The target was a universal stress protein A from Chloroflexota, or possibly one domain of it. Its binding site combined helical surfaces with stretches of loop and strand, presenting hydrophobic, polar and charged side chains.

Target sequence: MFKRILVALDGSTHSQRSFEYAKDLTLKYSAQLVLIHAFGPIPRELGSPIIEQIEAHAVEEGRRIVEQAQAQLANMNLNVTTEILEGPAAEAILRTAETYTCDLIVLGSRGLGTFEGLLLGSVSNTVLQHAKIPVLIVK

The starting binder was a 70-residue miniprotein that met this site with β-strands and loops.

Starting sequence: MKKEKLHPSIEIEVPEQIEASWVEVTDEDGEKYVVSNLYDKDTGDIFRFIFLESGALKEVKKFHIEDFFQ

This is the structural model for those sequences.
């Protein structure tokens, strides 16, 4: 049924749970797996050298997240592709799914809650609204 | 230039007019985050960062200090 499955990773507990489901489905269908981590975007108005320092930390942490997930896939003989991208997460997920011709997107259900008046967009809601392929939301 | 922390594990160099602050928060599911602000006193701009406890960057938004006056 599924040939290429995309899963989004952000290092949270919800992301780890969605990764477990994506891993299981990939094994069961002998699919290919695409791991994506998106950060930012980082406003250009921050200027140098602030932007470069933030980008370096974000990329370094993104690599740790992806490498930790890859380590969990060791010895499973899976075809795995990884992407680390700057940009709004929903947009990065949708574009990457199209680029790799994925036929399933796997996401966690939670973004950050609302606190201190900060409205945190629901990546899963935006992906659900715009995706042209099945989306599995893991709570 | 001076050094400021955005996260317990992230220290950056910023211009002297920048004030930095951060706070740890926990969401309804027990997930821990760090919310950080860089405030530019010269422009009034505020850049708010959302990090995971690990330091992974989730989001950055720009505000202006006047957005918080009534």
């Amino acid at each position: 049924m599924f040939k290429r499955i995309l899963v989004a990773l952000d290092g949270s507990t919800h992301s780890q749970r969605s990764f477990e489901y994506a891993k299981d489905l990939t094994l069961k269908y002998s699919a290919q797996l695409v791991l994506i981590h998106a950060f930012g975007p980082i406003p250009r108005e921050l200027g140098s050298p602030i932007i470069e320092q933030i980008e370096a930390h974000a990329v370094e942490e993104g690599r740790r997240i992806v490498e930790q997930a890859q380590a969990q896939l060791a010895n499973m003989n899976l075809n795995v592709t990884t992407e680390i991208l700057e940009g709004p997460a929903a947009e990065a997920i949708l574009r990457t799914a199209e680029t790799y011709t994925c036929d399933l997107i796997v996401l966690g259900s939670r973004g950050l809650g609302t606190f201190e008046g900060l409205l945190l967009g629901s990546v899963s809601n935006t992906v659900l609204q715009h995706a042209k392929i099945p989306v599995l939301i893991v709570k | 230039m001076k050094k400021e922390k955005l996260h317990p594990s992230i220290e950056i160099e910023v211009p002297e007019q920048i004030e930095a602050s951060w706070v740890e928060v926990t969401d309804e599911d027990g997930e821990k985050y760090v919310v950080s602000n860089l405030y530019d006193k010269d422009t009034g701009d505020i850049f708010r960062f959302i990090f995971l406890e690990s330091g992974a960057l989730k989001e950055v938004k720009k505000f202006h200090i006047e957005d918080f006056f009534q």

All structures and binding outcomes were computed, not measured. Each variant was made from the best design so far and compared with it.

With L6M, the complex was predicted to be less stable. The binder's Leu6, in the first strand, had only grazed target Ile54, and the methionine variant could not be placed reliably on the target. So light a contact did not readily explain the loss.

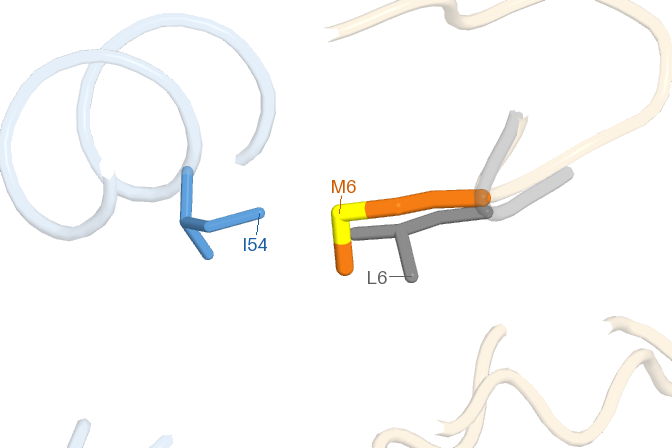
L6M beside target Ile54, overlaid on the earlier pose, with the old side chain gray, the new one orange and target residues blue. The close-ups each come from a single predicted structure, whose polar contacts are dashed; some don't hold up in repeat predictions, and the text doesn't count them.

The S54V variant likely engaged the target more strongly, and it became the best design so far. Serine and valine alike brushed target Glu61 from a binder loop. Elsewhere, the binder's Lys58 gained a backbone hydrogen bond with target Gly40, while its Tyr33 and Ile50 drew away from target Leu112. Any benefit was therefore probably indirect.

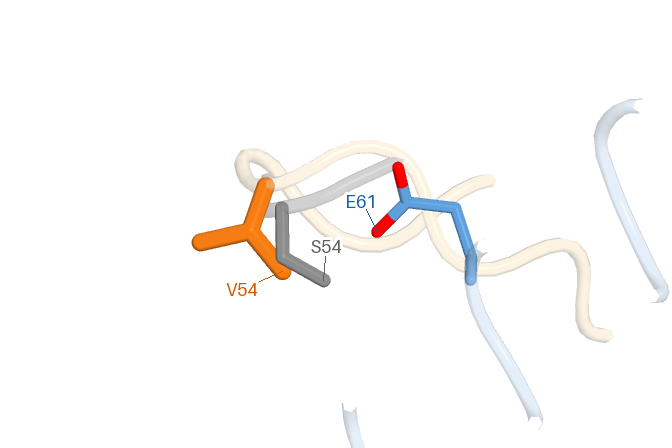
S54V with target Glu61.

Carrying I18E, E28R and L38D, the binder was predicted to attach far less firmly, and no dependable pose emerged. Its Ile18 had made no lasting target contact, its loop residue Glu28 had formed a salt bridge with target Arg110, and its Leu38 had lain lightly against target Leu46 and Ile50. Reversing a paired charge or placing a carboxylate beside hydrophobic groups could each have been costly, but the effects could not be separated.

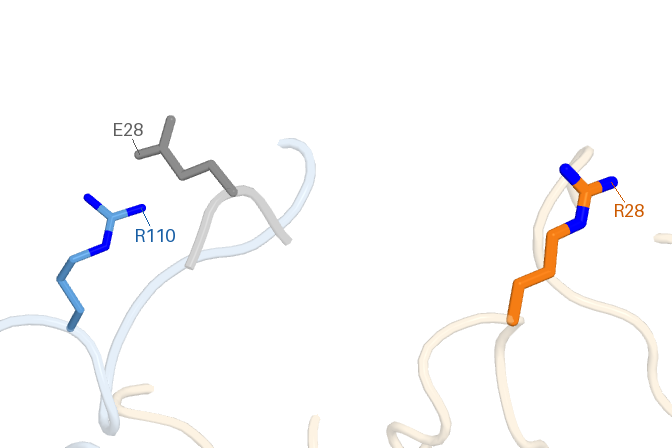
E28R with target Arg110, overlaid on the earlier pose.

For the F49R variant, binding was expected to be much weaker. The binder's Phe49, in the fifth strand, had rested on target Leu46 and Ile54; with arginine, the binding geometry became uncertain. A charged group that is costly to strip of water was presumably a poor substitute for a phenyl ring on this nonpolar patch.

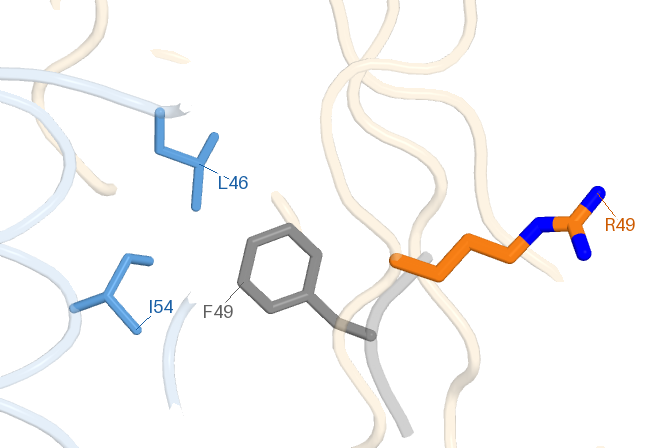
F49R with target Leu46 and Ile54, overlaid on the earlier pose.

Under E13P, P15Y and F49Q, the predicted affinity fell sharply, and the binder had no well-defined placement. Its Glu13 had made a backbone hydrogen bond to target Gln53, and its Pro15 had contacted target Ile50. Proline lacks an amide hydrogen and tends to disrupt strands, tyrosine is much bulkier than proline, and glutamine put a polar group in place of the Phe49 ring. Any of these might have contributed.

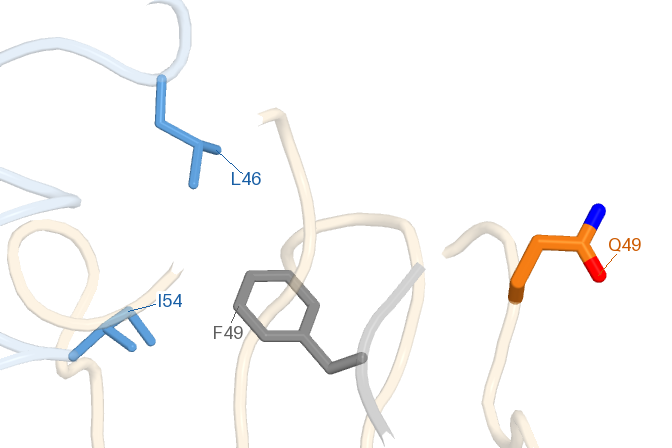
F49Q with target Leu46 and Ile54, overlaid on the earlier pose.

Once the binder acquired W22Y, V54S and V60G, the modelled complex was far more stable. This became the best design so far, with serine restored at position 54, still just reaching target Glu61. Neither residue at binder position 22 contacted the target consistently. In the sixth strand, Val60 had leaned on target Pro43, whereas Gly60 formed a hydrogen bond with the backbone of target Pro41.

The binder also gained packing of Leu38 on target Leu46, Phe49 on target Pro43 and Leu57 on target Gly40, although Lys58 lost its backbone bond to Gly40. Removing a side chain may have let the strand settle against the target loop, but no variant isolated the glycine's contribution.

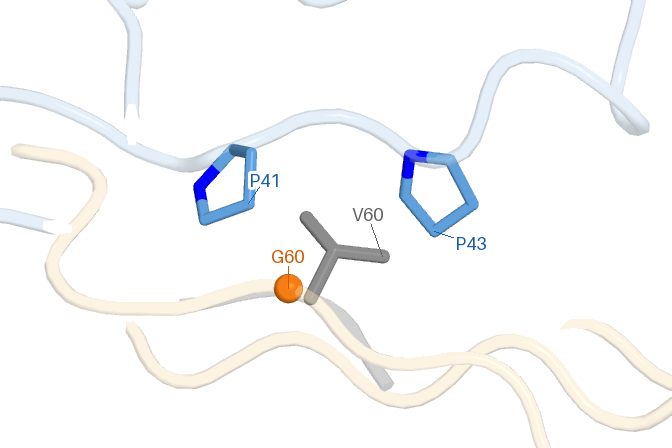
V60G with target Pro41 and Pro43.

Engagement likely faded greatly in the variant combining I50L, K58V and G60I. The binder's Leu50 lost the faint contact that isoleucine had made with target Leu112. Its Lys58 had paired with target Asp10 and lain against Leu112, whereas valine merely skimmed target Gly40. Binder Ile60 contacted target Ile42 and Pro43 but gave up the backbone bond to Pro41, and binder Leu6, Leu38 and Phe49 all lost packing. The added bulk may have wedged the chains apart, though the missing salt bridge was also a plausible cause.

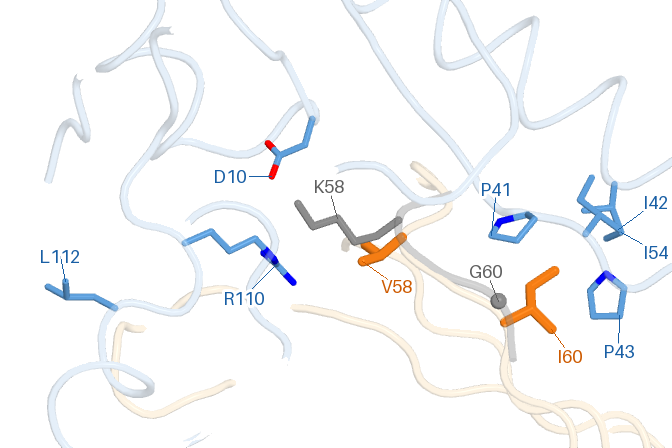
G60I and K58V with target Asp10, Pro41, Ile42, Pro43, Ile54, Arg110 and Leu112.

Carrying K58L alone, the binder was expected to hold less firmly. Lysine, in the sixth strand, had offered a positive charge to target Asp10 and a hydrocarbon stem to target Leu112. Leucine only grazed target Asp10 and Gly40, suggesting that hydrophobicity could not replace charge and reach.

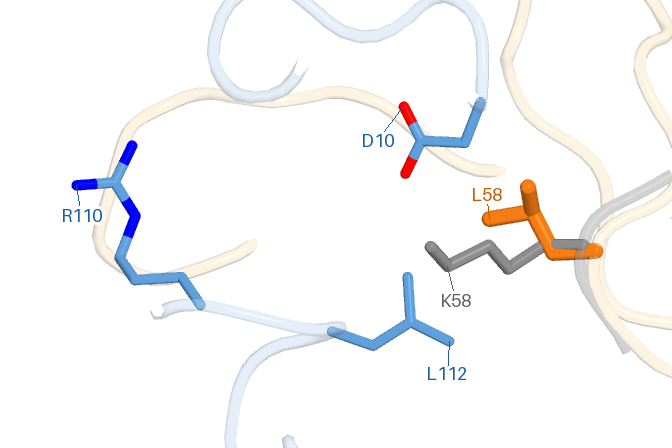
K58L with target Asp10, Arg110 and Leu112.

For the E13R variant, predicted binding was much weaker, and no trustworthy pose was found. The binder's Glu13, in the second strand, had bonded to target Gln53 through its backbone, which arginine could in principle also have done. The charge reversal may have mattered, but the contacts did not show how.

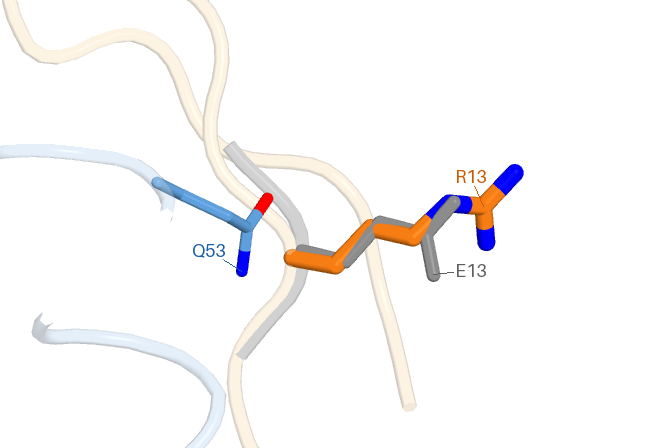
E13R with target Gln53, overlaid on the earlier pose.

Under K61E, the computed affinity hardly moved, and the mutation was not kept. Either residue, in the binder's sixth strand, lay at the margin of target Pro43, where charge apparently mattered little. Elsewhere, binder Val25 gained contact with target Phe115 and binder Asp27 with target Gly111 and Leu112, while binder Asp29 lost its salt bridge to target Arg110.

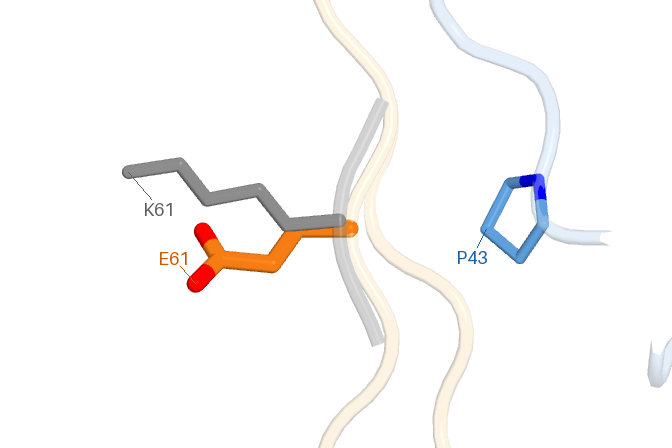
K61E with target Pro43.

With E28R, F47M and L57F, the complex was predicted to be much less stable. In the best design so far, binder Glu28 sat near the like charge of target Glu116, yet arginine found no lasting partner. Binder Met47 retained the contacts of phenylalanine with target Pro43 and Leu46 but lost Glu45. In a binder loop, Phe57 kept leucine's contacts with target Phe39, Gly40, Ile42 and Ala58, and added Ile54. Some contacts formed elsewhere, but binder Leu38 left target Leu46 and binder Phe49 left target Pro43. The hydrophobic core of the interface may have been reseated less snugly, though no single mutation could be blamed.

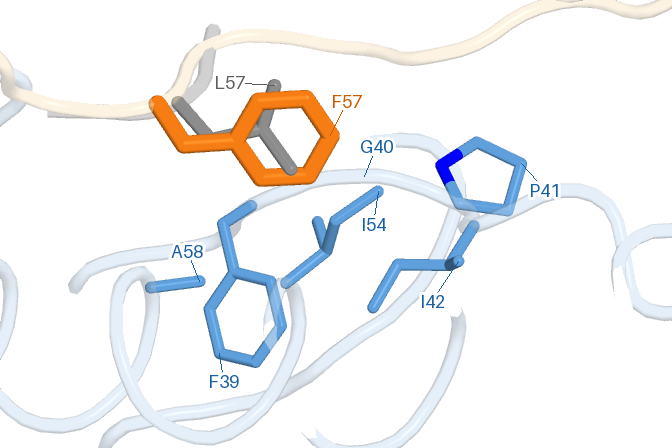
L57F with target Phe39, Gly40, Pro41, Ile42, Ile54 and Ala58.

The D29E variant's engagement likely remained steady, and aspartate was retained. From a binder loop, Asp29 had packed against and hydrogen-bonded to target His14 while forming a salt bridge with target Arg110. The longer glutamate gave up His14 but kept the salt bridge and packed against Arg110, apparently an even exchange.

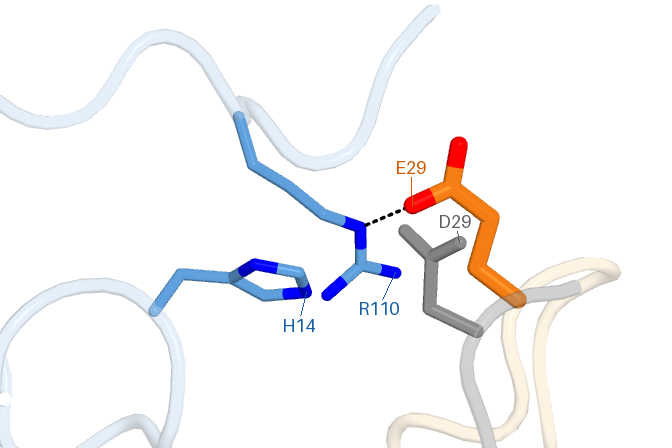
D29E with target His14 and Arg110.

Carrying F69Y, the binder was predicted to attach about as firmly as before, and the mutation was set aside. Neither ring, near the binder's C-terminus, made sustained contact with the target, so the added hydroxyl presumably had little to act on.

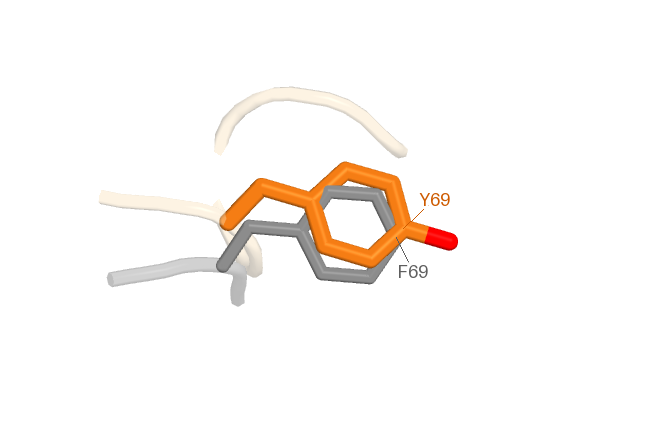
F69Y, with no target residue close enough to be drawn.

For the F49W variant, binding was expected to be far weaker. Tryptophan touched the same target residues as the binder's Phe49, namely Ile42, Pro43, Leu46 and Ile54, so lost partners were not the explanation. Taken with the arginine result, this suggested that the patch needed a particular size and shape as well as nonpolar character, and that the larger indole fitted poorly.

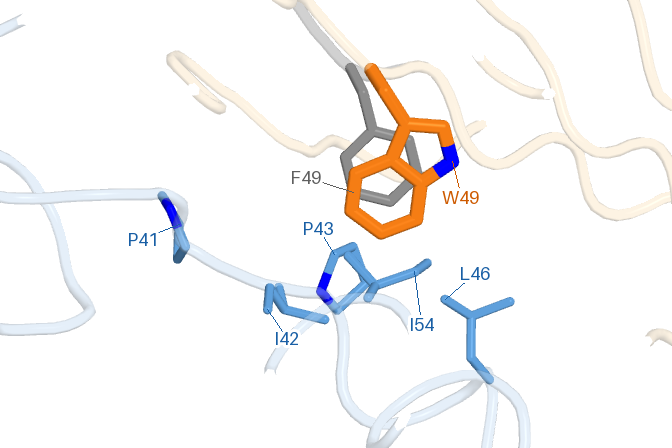
F49W with target Pro41, Ile42, Pro43, Leu46 and Ile54.

Under S54N, the modelled affinity dropped steeply, and the pose could no longer be assigned with confidence. The binder's Ser54 had made only a glancing contact with target Glu61. Since the larger valine had been accommodated earlier, size alone seemed an unlikely cause. Loop conformation may have been involved, but the contacts left the question open.

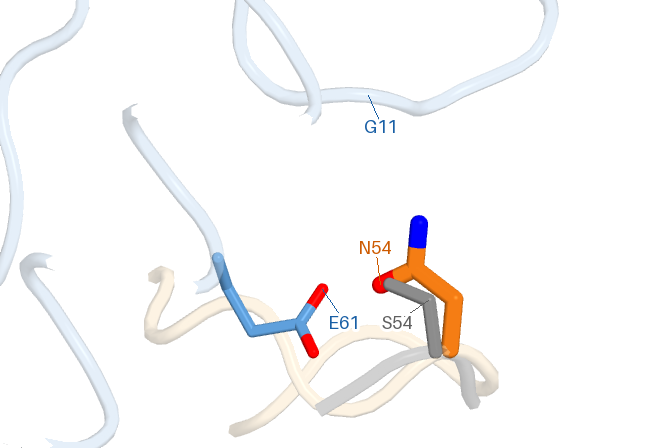
S54N with target Gly11 and Glu61, overlaid on the earlier pose.

With K58R, the complex was predicted to be about as stable as before, and lysine stayed. Arginine preserved both the salt bridge to target Asp10 and the packing against target Leu112. Set beside the leucine variant, this supported the inference that binder position 58 needed a long, positively charged side chain.

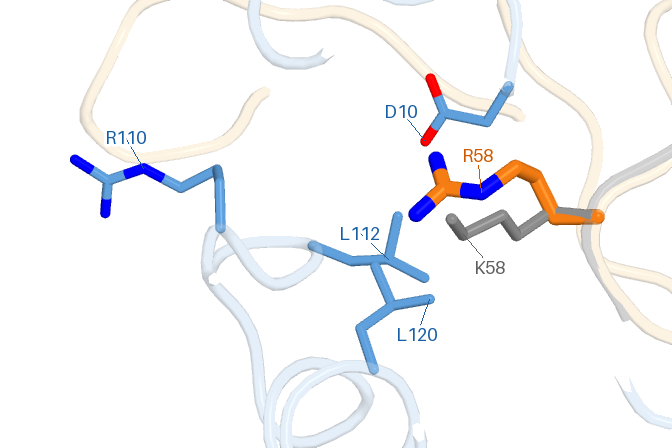
K58R with target Asp10, Arg110, Leu112 and Leu120.

Engagement likely weakened in the variant bearing M1F, E31L and L38M. Binder Phe1 rested on target Pro49 as methionine had, and binder Met38 extended leucine's contact with target Leu46 to include Ile50. In the fourth strand, binder Glu31 had packed against target Ser12 and hydrogen-bonded to the side chain and backbone of Thr13; leucine kept none of this. Binder Leu52 also left target Gly11. The lost hydrogen bonds were the likeliest cause, although E31L was not examined alone.

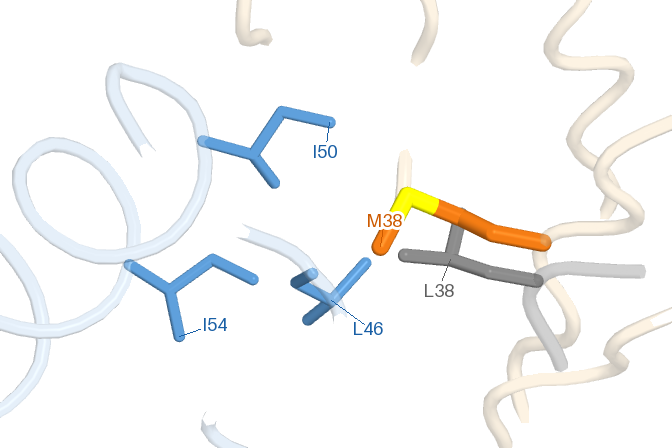
L38M with target Leu46, Ile50 and Ile54.

Carrying E13D, the binder was predicted to attach less firmly. Aspartate kept both the negative charge and the backbone hydrogen bond to target Gln53, so the contacts did not account for the decline. Aspartate is less suited to β-strands than glutamate, which might have mattered here, although that would not explain the arginine result.

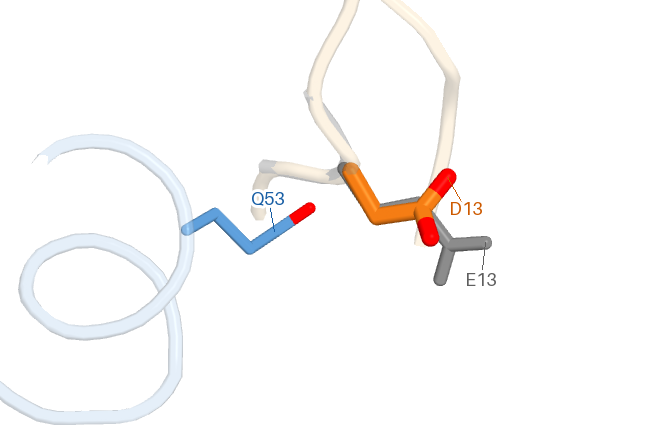
E13D with target Gln53.

The best design overall came from the W22Y, V54S and V60G variant. Because position 54 had returned to serine, it differed from the start only by W22Y and V60G. It had a confidently modelled interface and was predicted to bind far better than the starting design.

Final sequence: MKKEKLHPSIEIEVPEQIEASYVEVTDEDGEKYVVSNLYDKDTGDIFRFIFLESGALKEGKKFHIEDFFQ

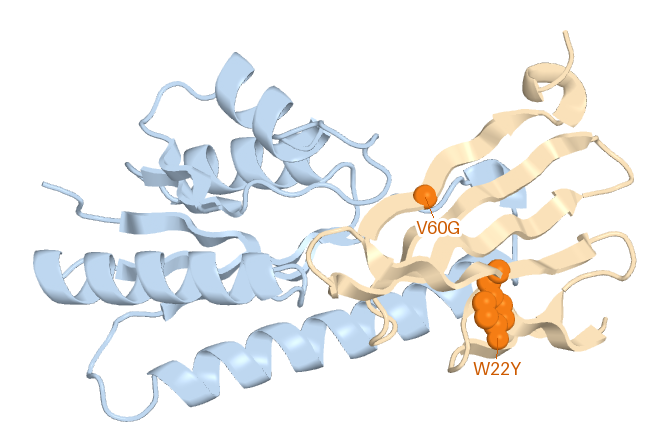
The final complex, with the target pale blue, the binder pale orange and side chains that differ from the start as orange spheres.

The predictions favored a binder that covered the target's hydrophobic surface with closely fitted side chains. Phenylalanine at binder position 49, against target Ile42, Pro43, Leu46 and Ile54, was preferred to both a charged residue and a larger ring. Binder Phe47 and Leu57 flanked it, and Ile12, Val14 and Pro15 covered the target helix bearing Ile50 and Ile54, although none of these was varied alone. Glycine at binder position 60, bonded to the backbone of target Pro41, accompanied the largest predicted gain.

Around this core, the predictions favored lysine or arginine at binder position 58 for target Asp10, an acidic residue at 29 for target Arg110, glutamate at 13 beside target Gln53 and, less certainly, glutamate at 31 for target Thr13. Binder positions 61 and 69 tolerated the mutations tried. The changes to avoid were replacing Phe49 or Glu13, removing the charge at 58, introducing methionine at 6 or asparagine at 54, and probably adding bulk at 60.